The target was a response regulator transcription factor from Anaerolineae, possibly a single domain of it.

Target sequence: MQLQIAFETKQQSPLSSREWDILLLLAEDYSNAQIARHLVISQHTVKVHLRHIFEKLEAQSRLGVVLLALRRGWLTLV

Starting nanobody (VHH): DVQLQESGGGLVQAGGSLRLSCAASGSINSLVMVGWWRQAPGKEREFVARIIGGRSKQLADSVKGRFTISIDSAENTLALQMNRLKPEDTAVYYCFAVRGRDYWGQGTQVTVSS

Predicted complex (target, then binder):
Amino acid sequence: MQLQIAFETKQQSPLSSREWDILLLLAEDYSNAQIARHLVISQHTVKVHLRHIFEKLEAQSRLGVVLLALRRGWLTLV
Amino acid sequence: DVQLQESGGGLVQAGGSLRLSCAASGSINSLVMVGWWRQAPGKEREFVARIIGGRSKQLADSVKGRFTISIDSAENTLALQMNRLKPEDTAVYYCFAVRGRDYWGQGTQVTVSS
């Protein structure tokens, strides 16, 4: 499975650069602990970023975030 | 599975430079994250640098301004340019990637002599 960021206007994305990094790892089915380890940040920080992602995208779950990103063309399954 | 192979390690004098390369068996642009970690004797493996999504770069504070990470899509390699090397940079350097799970290279030794 190959993930690609489609070219869309990034000015319209509500996600920060760090939130985008977390989204990409979330889409690889990584746990908060794995995300924290790979980004070299605390799990608490990961949880804070996830909460902001959920709020910004009006998503109810990790799966909802990934599906929304796929529908918006931010991620592509290949 | 993704196979990663590092090259470019060796012995260098303090203040010198080395360029590490990591070849990937599949398209490197298909990897969500690529990067470098290092492990000095008696220490745990530590983060050096990474690229996420082909664009989001981060370097460890201890190497900022001295190391540069890049992808060469034409050669299908990840590179780490290491300048102004110090004895404390002595370590085994591991190429690292993510695509559904973690992948690691075998490591390449970098030794910086004073």
């Amino acid at each position: 499975m190959q993930l690609q960021i489609a070219f869309e206007t990034k000015q319209q994305s509500p996600l920060s650069s760090r939130e985008w990094d977390i989204l990409l790892l979330l889409a690889e089915d990584y746990s908060n602990a794995q995300i924290a380890r790979h980004l070299v940040i605390s799990q608490h920080t990961v949880k804070v970023h996830l909460r902001h992602i959920f709020e910004k995208l009006e998503a109810q779950s990790r799966l909802g975030v990934v599906l929304l990103a796929l529908r918006r063309g931010w991620l592509t399954l290949v | 599975d993704v196979q990663l192979q590092e090259s470019g390690g060796g012995l260098v004098q303090a203040g010198g430079s080395l360029r590490l390369s990591c070849a990937a068996s599949g398209s490197i642009n298909s990897l969500v994250m690529v990067g470098w970690w290092r492990q000095a004797p008696g220490k745990e493996r530590e983060f050096v640098a990474r690229i996420i999504g082909g664009r989001s770069k981060q370097l460890a504070d201890s190497v900022k301004g001295r190391f540069t990470i890049s992808i060469d899509s034409a050669e299908n390699t990840l590179a780490l340019q290491m300048n102004r090397l110090k004895p404390e940079d002595t370590a085994v350097y591991y190429c690292f990637a993510v695509r559904g799970r973690d992948y690691w290279g075998q490591g390449t030794q970098v030794t910086v002599s004073s």

The site was mostly helical, with the target's L24, L25 and L39 among the polar or charged S17, R18, D21, E28, R37 and H38. Strands added Q4, F7 and V40, and loops added T9 and Y30. Numbering is sequential along each chain. All structures and binding effects here were predicted, not measured.

The first variant paired V32L in CDR1 with R99K in CDR3. V32 had rested against target L24 and E28, while R99 grazed E28. Computed binding went far down. No reliable complex emerged, so neither conservative change could be singled out.

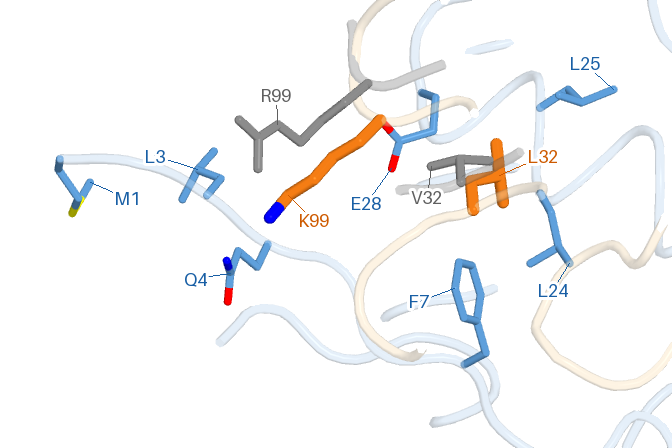
V32L and R99K near target L24 and E28, with old side chains gray, new ones orange and target residues blue. Here and below, any dashes link polar atoms that lie close in one sampled model; the text counts only contacts that most of the models share.

R50Q and Q58K changed CDR2, where R50 lay on target L39 near the like-charged R18, and Q58 brushed both. This variant scored above the start and became the running best. Q50 and K58 hydrogen-bonded to the target backbone at H38 and L39, respectively. These bonds and less repulsion at position 50 probably helped, although K58 brought its own positive charge near target R18.

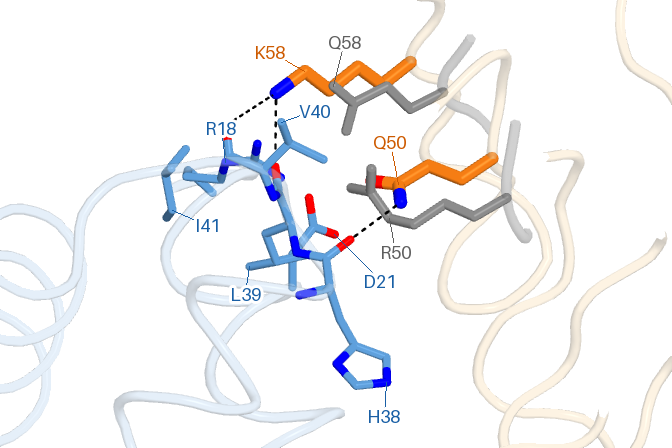
R50Q and Q58K beside target R18, H38 and L39.

R55E reversed the charge of a CDR2 residue lying against target F7. Predicted binding was about level, and the mutation was not kept. E55 only skimmed target T9, suggesting that the old contact mattered little.

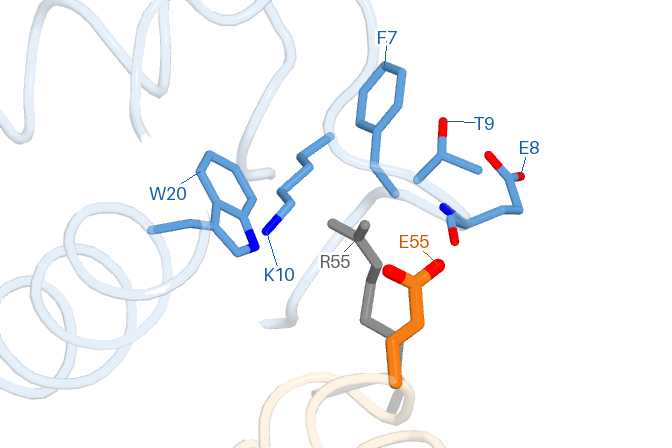
R55E with target F7, T9 and K10.

I52E, K58F and V98I came together. I52 had touched target D21 and L39, K58 had bonded to the L39 backbone, and V98 in CDR3 had met target Y30. The variant ranked far worse, with no dependable pose. Placing glutamate beside the target's acidic D21 was one plausible cause.

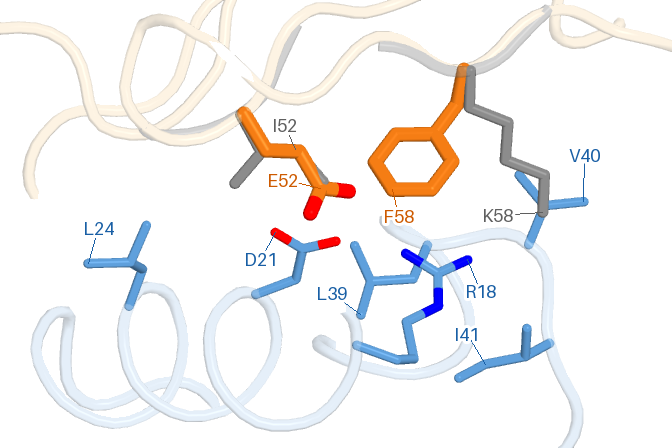
I52E and K58F overlaid on the earlier pose, near target R18, D21 and L39.

M33A shortened a CDR1 side chain that contacted target L25 and H38, while Q50R and K58G replaced the two residues bonded to the target's H38 and L39 backbone. The result was a predicted loss. A33 and G58 made no lasting contact, and R50 again faced target R18, so lost contacts and repulsion may both have contributed.

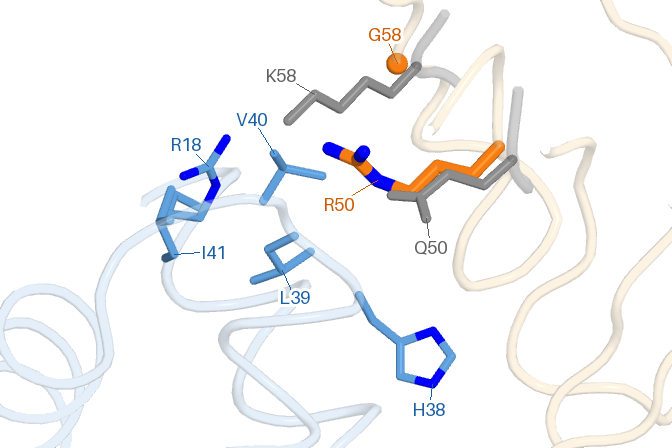
Q50R and K58G with target R18, H38 and L39.

G54R, S56D and K58Q reworked CDR2. G54 had lacked a steady partner, S56 had hydrogen-bonded to target D21, and K58 had sat near target R18. Computed binding went up, and all three were carried forward. R54 lay against target F7 and bonded to its backbone, while Q58 kept the bond to target L39 without the repulsion. Together these may have outweighed placing D56 against the target's like-charged D21.

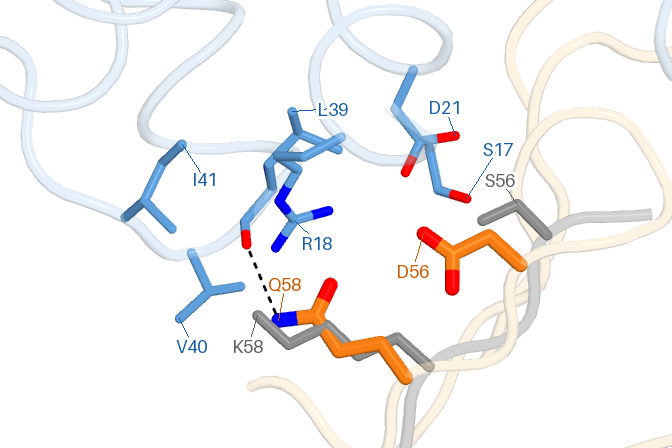
K58Q and S56D near target R18, D21 and L39.

R54Y put an aromatic ring in place of the arginine on target F7. It scored below the running best. Y54 still touched F7 but made no backbone hydrogen bond, which likely accounted for the drop.

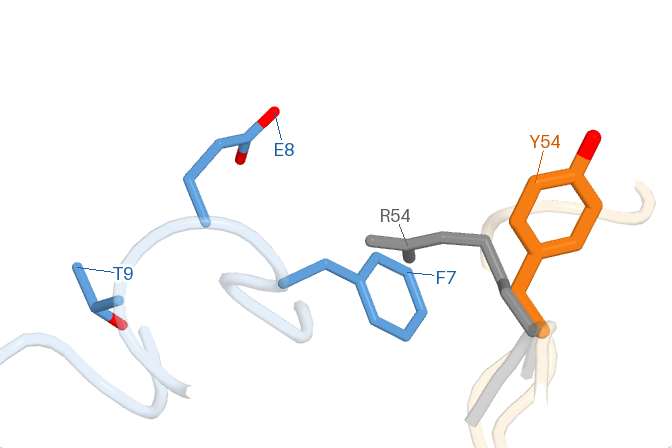
R54Y beside target F7, E8 and T9.

R54I and R55Y replaced that same arginine and its neighbor, which lay on target T9 near K10. The pair was expected to be a weaker binder. I54 kept only the packing with target F7, and Y55 found no stable partner, again suggesting that packing alone did not replace R54.

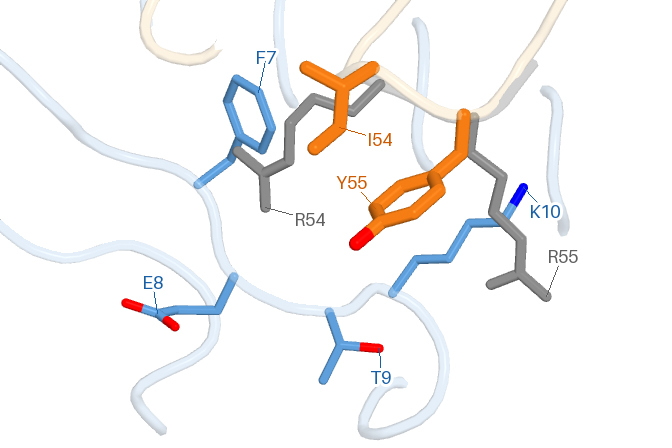
R55Y and R54I with target F7, T9 and K10.

G53F and G100N gave side chains to two glycines. G53 in CDR2 had lightly touched target F7, T9 and L24, and the G100 backbone in CDR3 had bonded to target E28. A large predicted loss followed, with no credible pose. Either loop may have needed glycine's small size or backbone freedom.

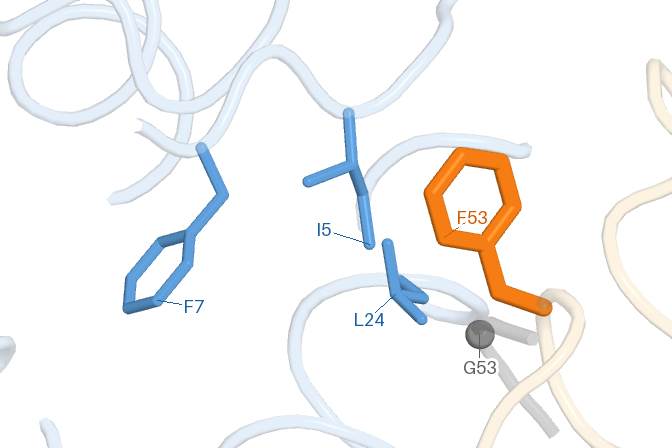
G53F near target I5, F7 and L24.

M33F, G100D and R101Y altered the contact with target L25 and H38, the residue bonded to target E28, and a glancing contact with target Y30, respectively. The variant ranked far worse and could not be placed with confidence. Crowding by F33 or repulsion between D100 and target E28 could have been responsible.

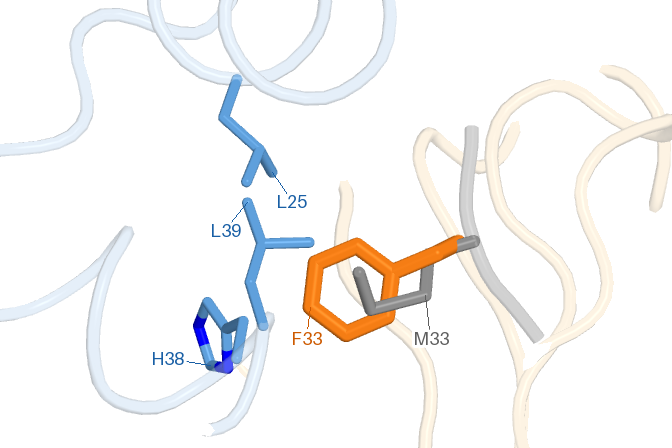
M33F with target L25, H38 and L39.

G53V and Q58M changed the glycine near target F7 and the glutamine bonded to target L39. Computed binding fell sharply. V53 had no steady contact, and M58 lay on target V40. Binder R55 reached target S17 and W20, but V32 lost target F7 and L24, and I52 lost target L39. The added bulk at 53 may have shifted the loops, though it was not tested alone.

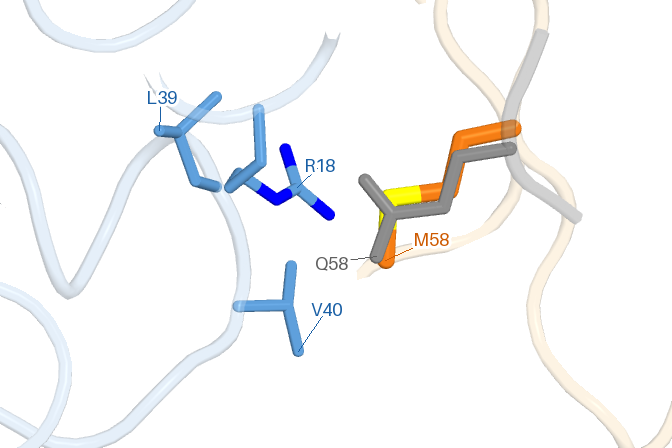
Q58M beside target R18, L39 and V40.

M33L and Q50R replaced the methionine on target L25 and H38 and the glutamine bonded to the H38 backbone. This variant scored far below the running best. L33 retained only target H38, R50 approached target R18, and binder R54 and Q58 lost their bonds to the target backbone. Repulsion and reduced packing plausibly combined.

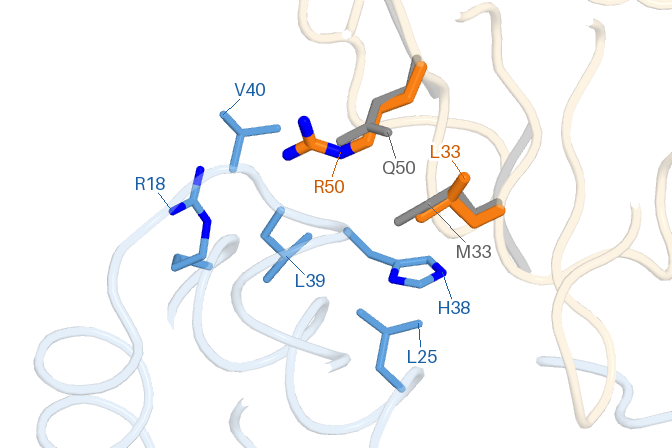
Q50R and M33L near target R18, L25 and H38.

R54G, F96P and G100D changed residues that contacted target F7, H38 and E28, respectively. The predicted loss was large, and no trustworthy complex was found. Removing the arginine, distorting the base of CDR3 with proline, or adding an acid near target E28 could each have hurt.

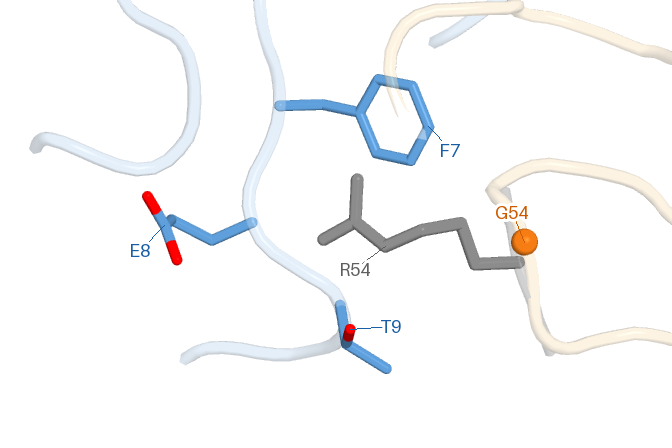
R54G overlaid on the earlier pose, with target F7, E8 and T9.

Q50Y exchanged the glutamine bonded to the target's H38 backbone for a larger, aromatic residue. It ranked better and became the running best. Y50 lay against target L39 and hydrogen-bonded to both its backbone and target R18. An uncharged ring with a polar tip apparently suited this spot, enough to offset the loss of the backbone bonds made by binder R54 and Q58. Binder I52 also took over target L25 from M33.

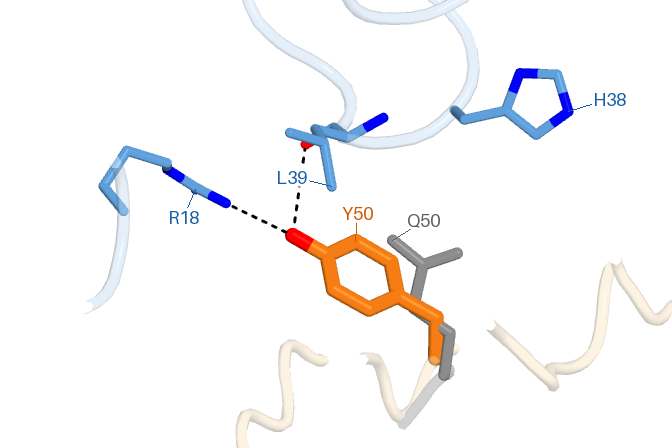
Q50Y with target R18, H38 and L39.

L31I in CDR1 accompanied I52E and R55K. L31 and R55 had only grazed target F7 and S17, whereas I52 sat against target D21 and L25. Computed binding dropped steeply, leaving no reliable pose. As in the earlier I52E combination, an acid facing an aspartate and a leucine was the likeliest suspect.

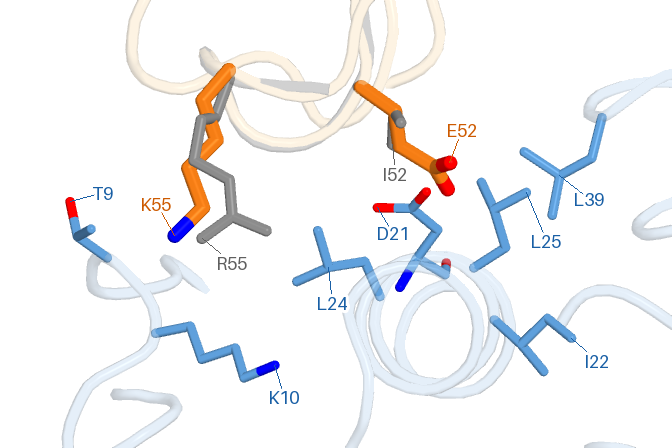
I52E and R55K overlaid on the earlier pose, near target T9, D21 and L25.

D56P and F96Y replaced the aspartate against target D21 and a phenylalanine by then just brushing target H38. The variant was expected to bind more weakly. P56 lost steady contact and Y96 remained marginal, while binder R55 gained a salt bridge to target D21 and contact with W20. Proline may have reshaped CDR2 at a cost these gains did not cover.

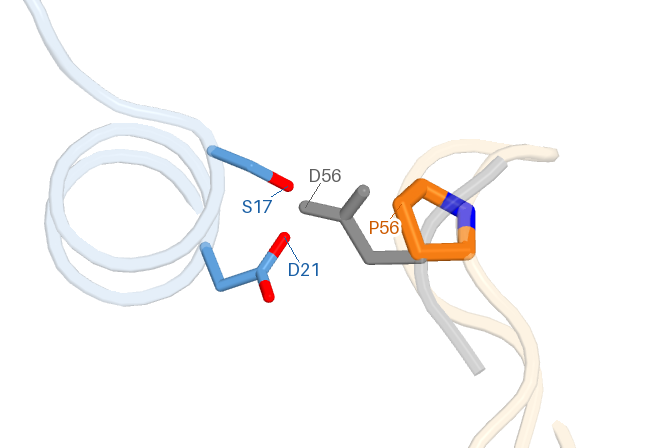
D56P beside target S17 and D21.

Y50M removed the ring and hydroxyl that engaged target R18 and L39. It scored below the running best. M50 nestled against target H38 and L39 without hydrogen-bonding. Although binder Q58 regained its backbone bond, the result suggested that tyrosine's polar contacts mattered.

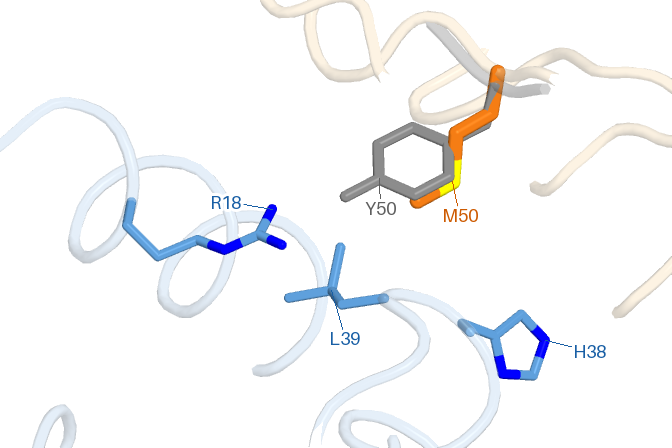
Y50M with target R18, H38 and L39.

V32H, R55I and R101M spanned all three CDRs. V32 had contacted target F7, L24 and E28, R55 had skimmed target S17, and the R101 backbone had bonded to target Y30. The variant ranked far worse, without a convincing pose. Histidine may have been too large or polar for valine's place.

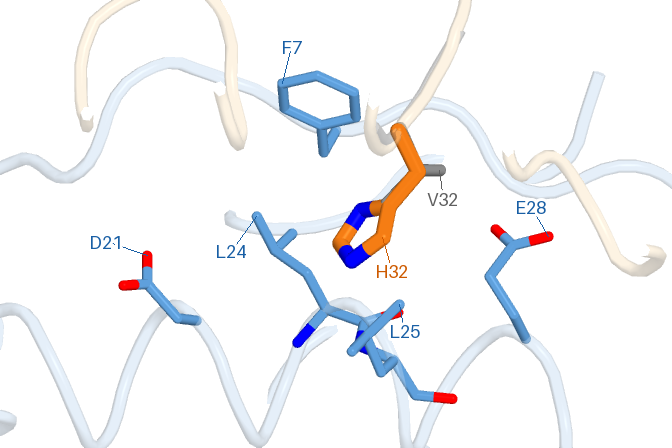
V32H overlaid on the earlier pose, near target F7, L24 and E28.

Y50F, R99A and R101S removed the hydroxyl facing target R18 and L39, an arginine grazing target Q4 and E28, and the arginine whose backbone met target Y30. Computed binding went far down, and no dependable complex formed. Lost hydrogen bonds at 50 would fit the Y50M result, but the CDR3 changes could also have contributed.

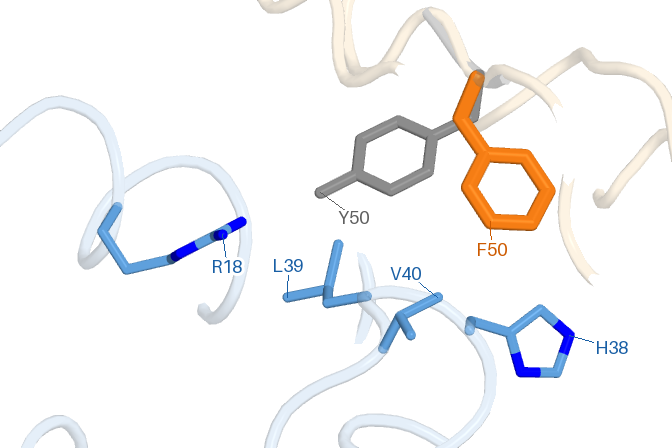
Y50F overlaid on the earlier pose, with target R18, H38 and L39.

The overall best was the Q50Y variant, which differed from the start by R50Y, G54R and S56D. It ranked far better than the start and had a confidently predicted interface.

Final sequence: DVQLQESGGGLVQAGGSLRLSCAASGSINSLVMVGWWRQAPGKEREFVAYIIGRRDKQLADSVKGRFTISIDSAENTLALQMNRLKPEDTAVYYCFAVRGRDYWGQGTQVTVSS

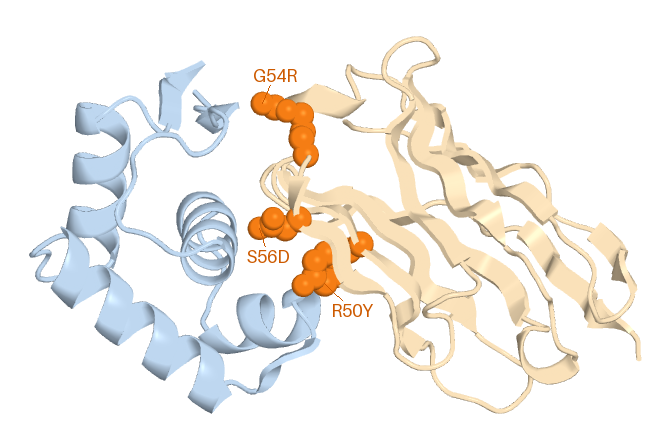
The final complex, with the target pale blue, the binder pale orange and side chains that differ from the start as orange spheres.

The predictions favored tyrosine at binder position 50, covering target L39 while hydrogen-bonding to its backbone and to R18. At 54 they preferred arginine to tyrosine against target F7. Uncharged Q58 ended up bonded to target R18, and D56 was accommodated, though its own benefit was never isolated. Nonpolar binder residues carried much of the rest: V32 on target F7, L24 and E28, M33 on H38, framework F47 on V40, I52 on D21 and L25, and V98 on Y30. The CDR3 backbone from G100 to D102 bonded to target E28 and Y30, with D102 also engaging H38.

On evidence from combined mutations, the predictions disfavored arginine at 50, acids at 52 or 100, larger residues at 32, proline at 56 or 96, and replacement of M33, G53 or G100.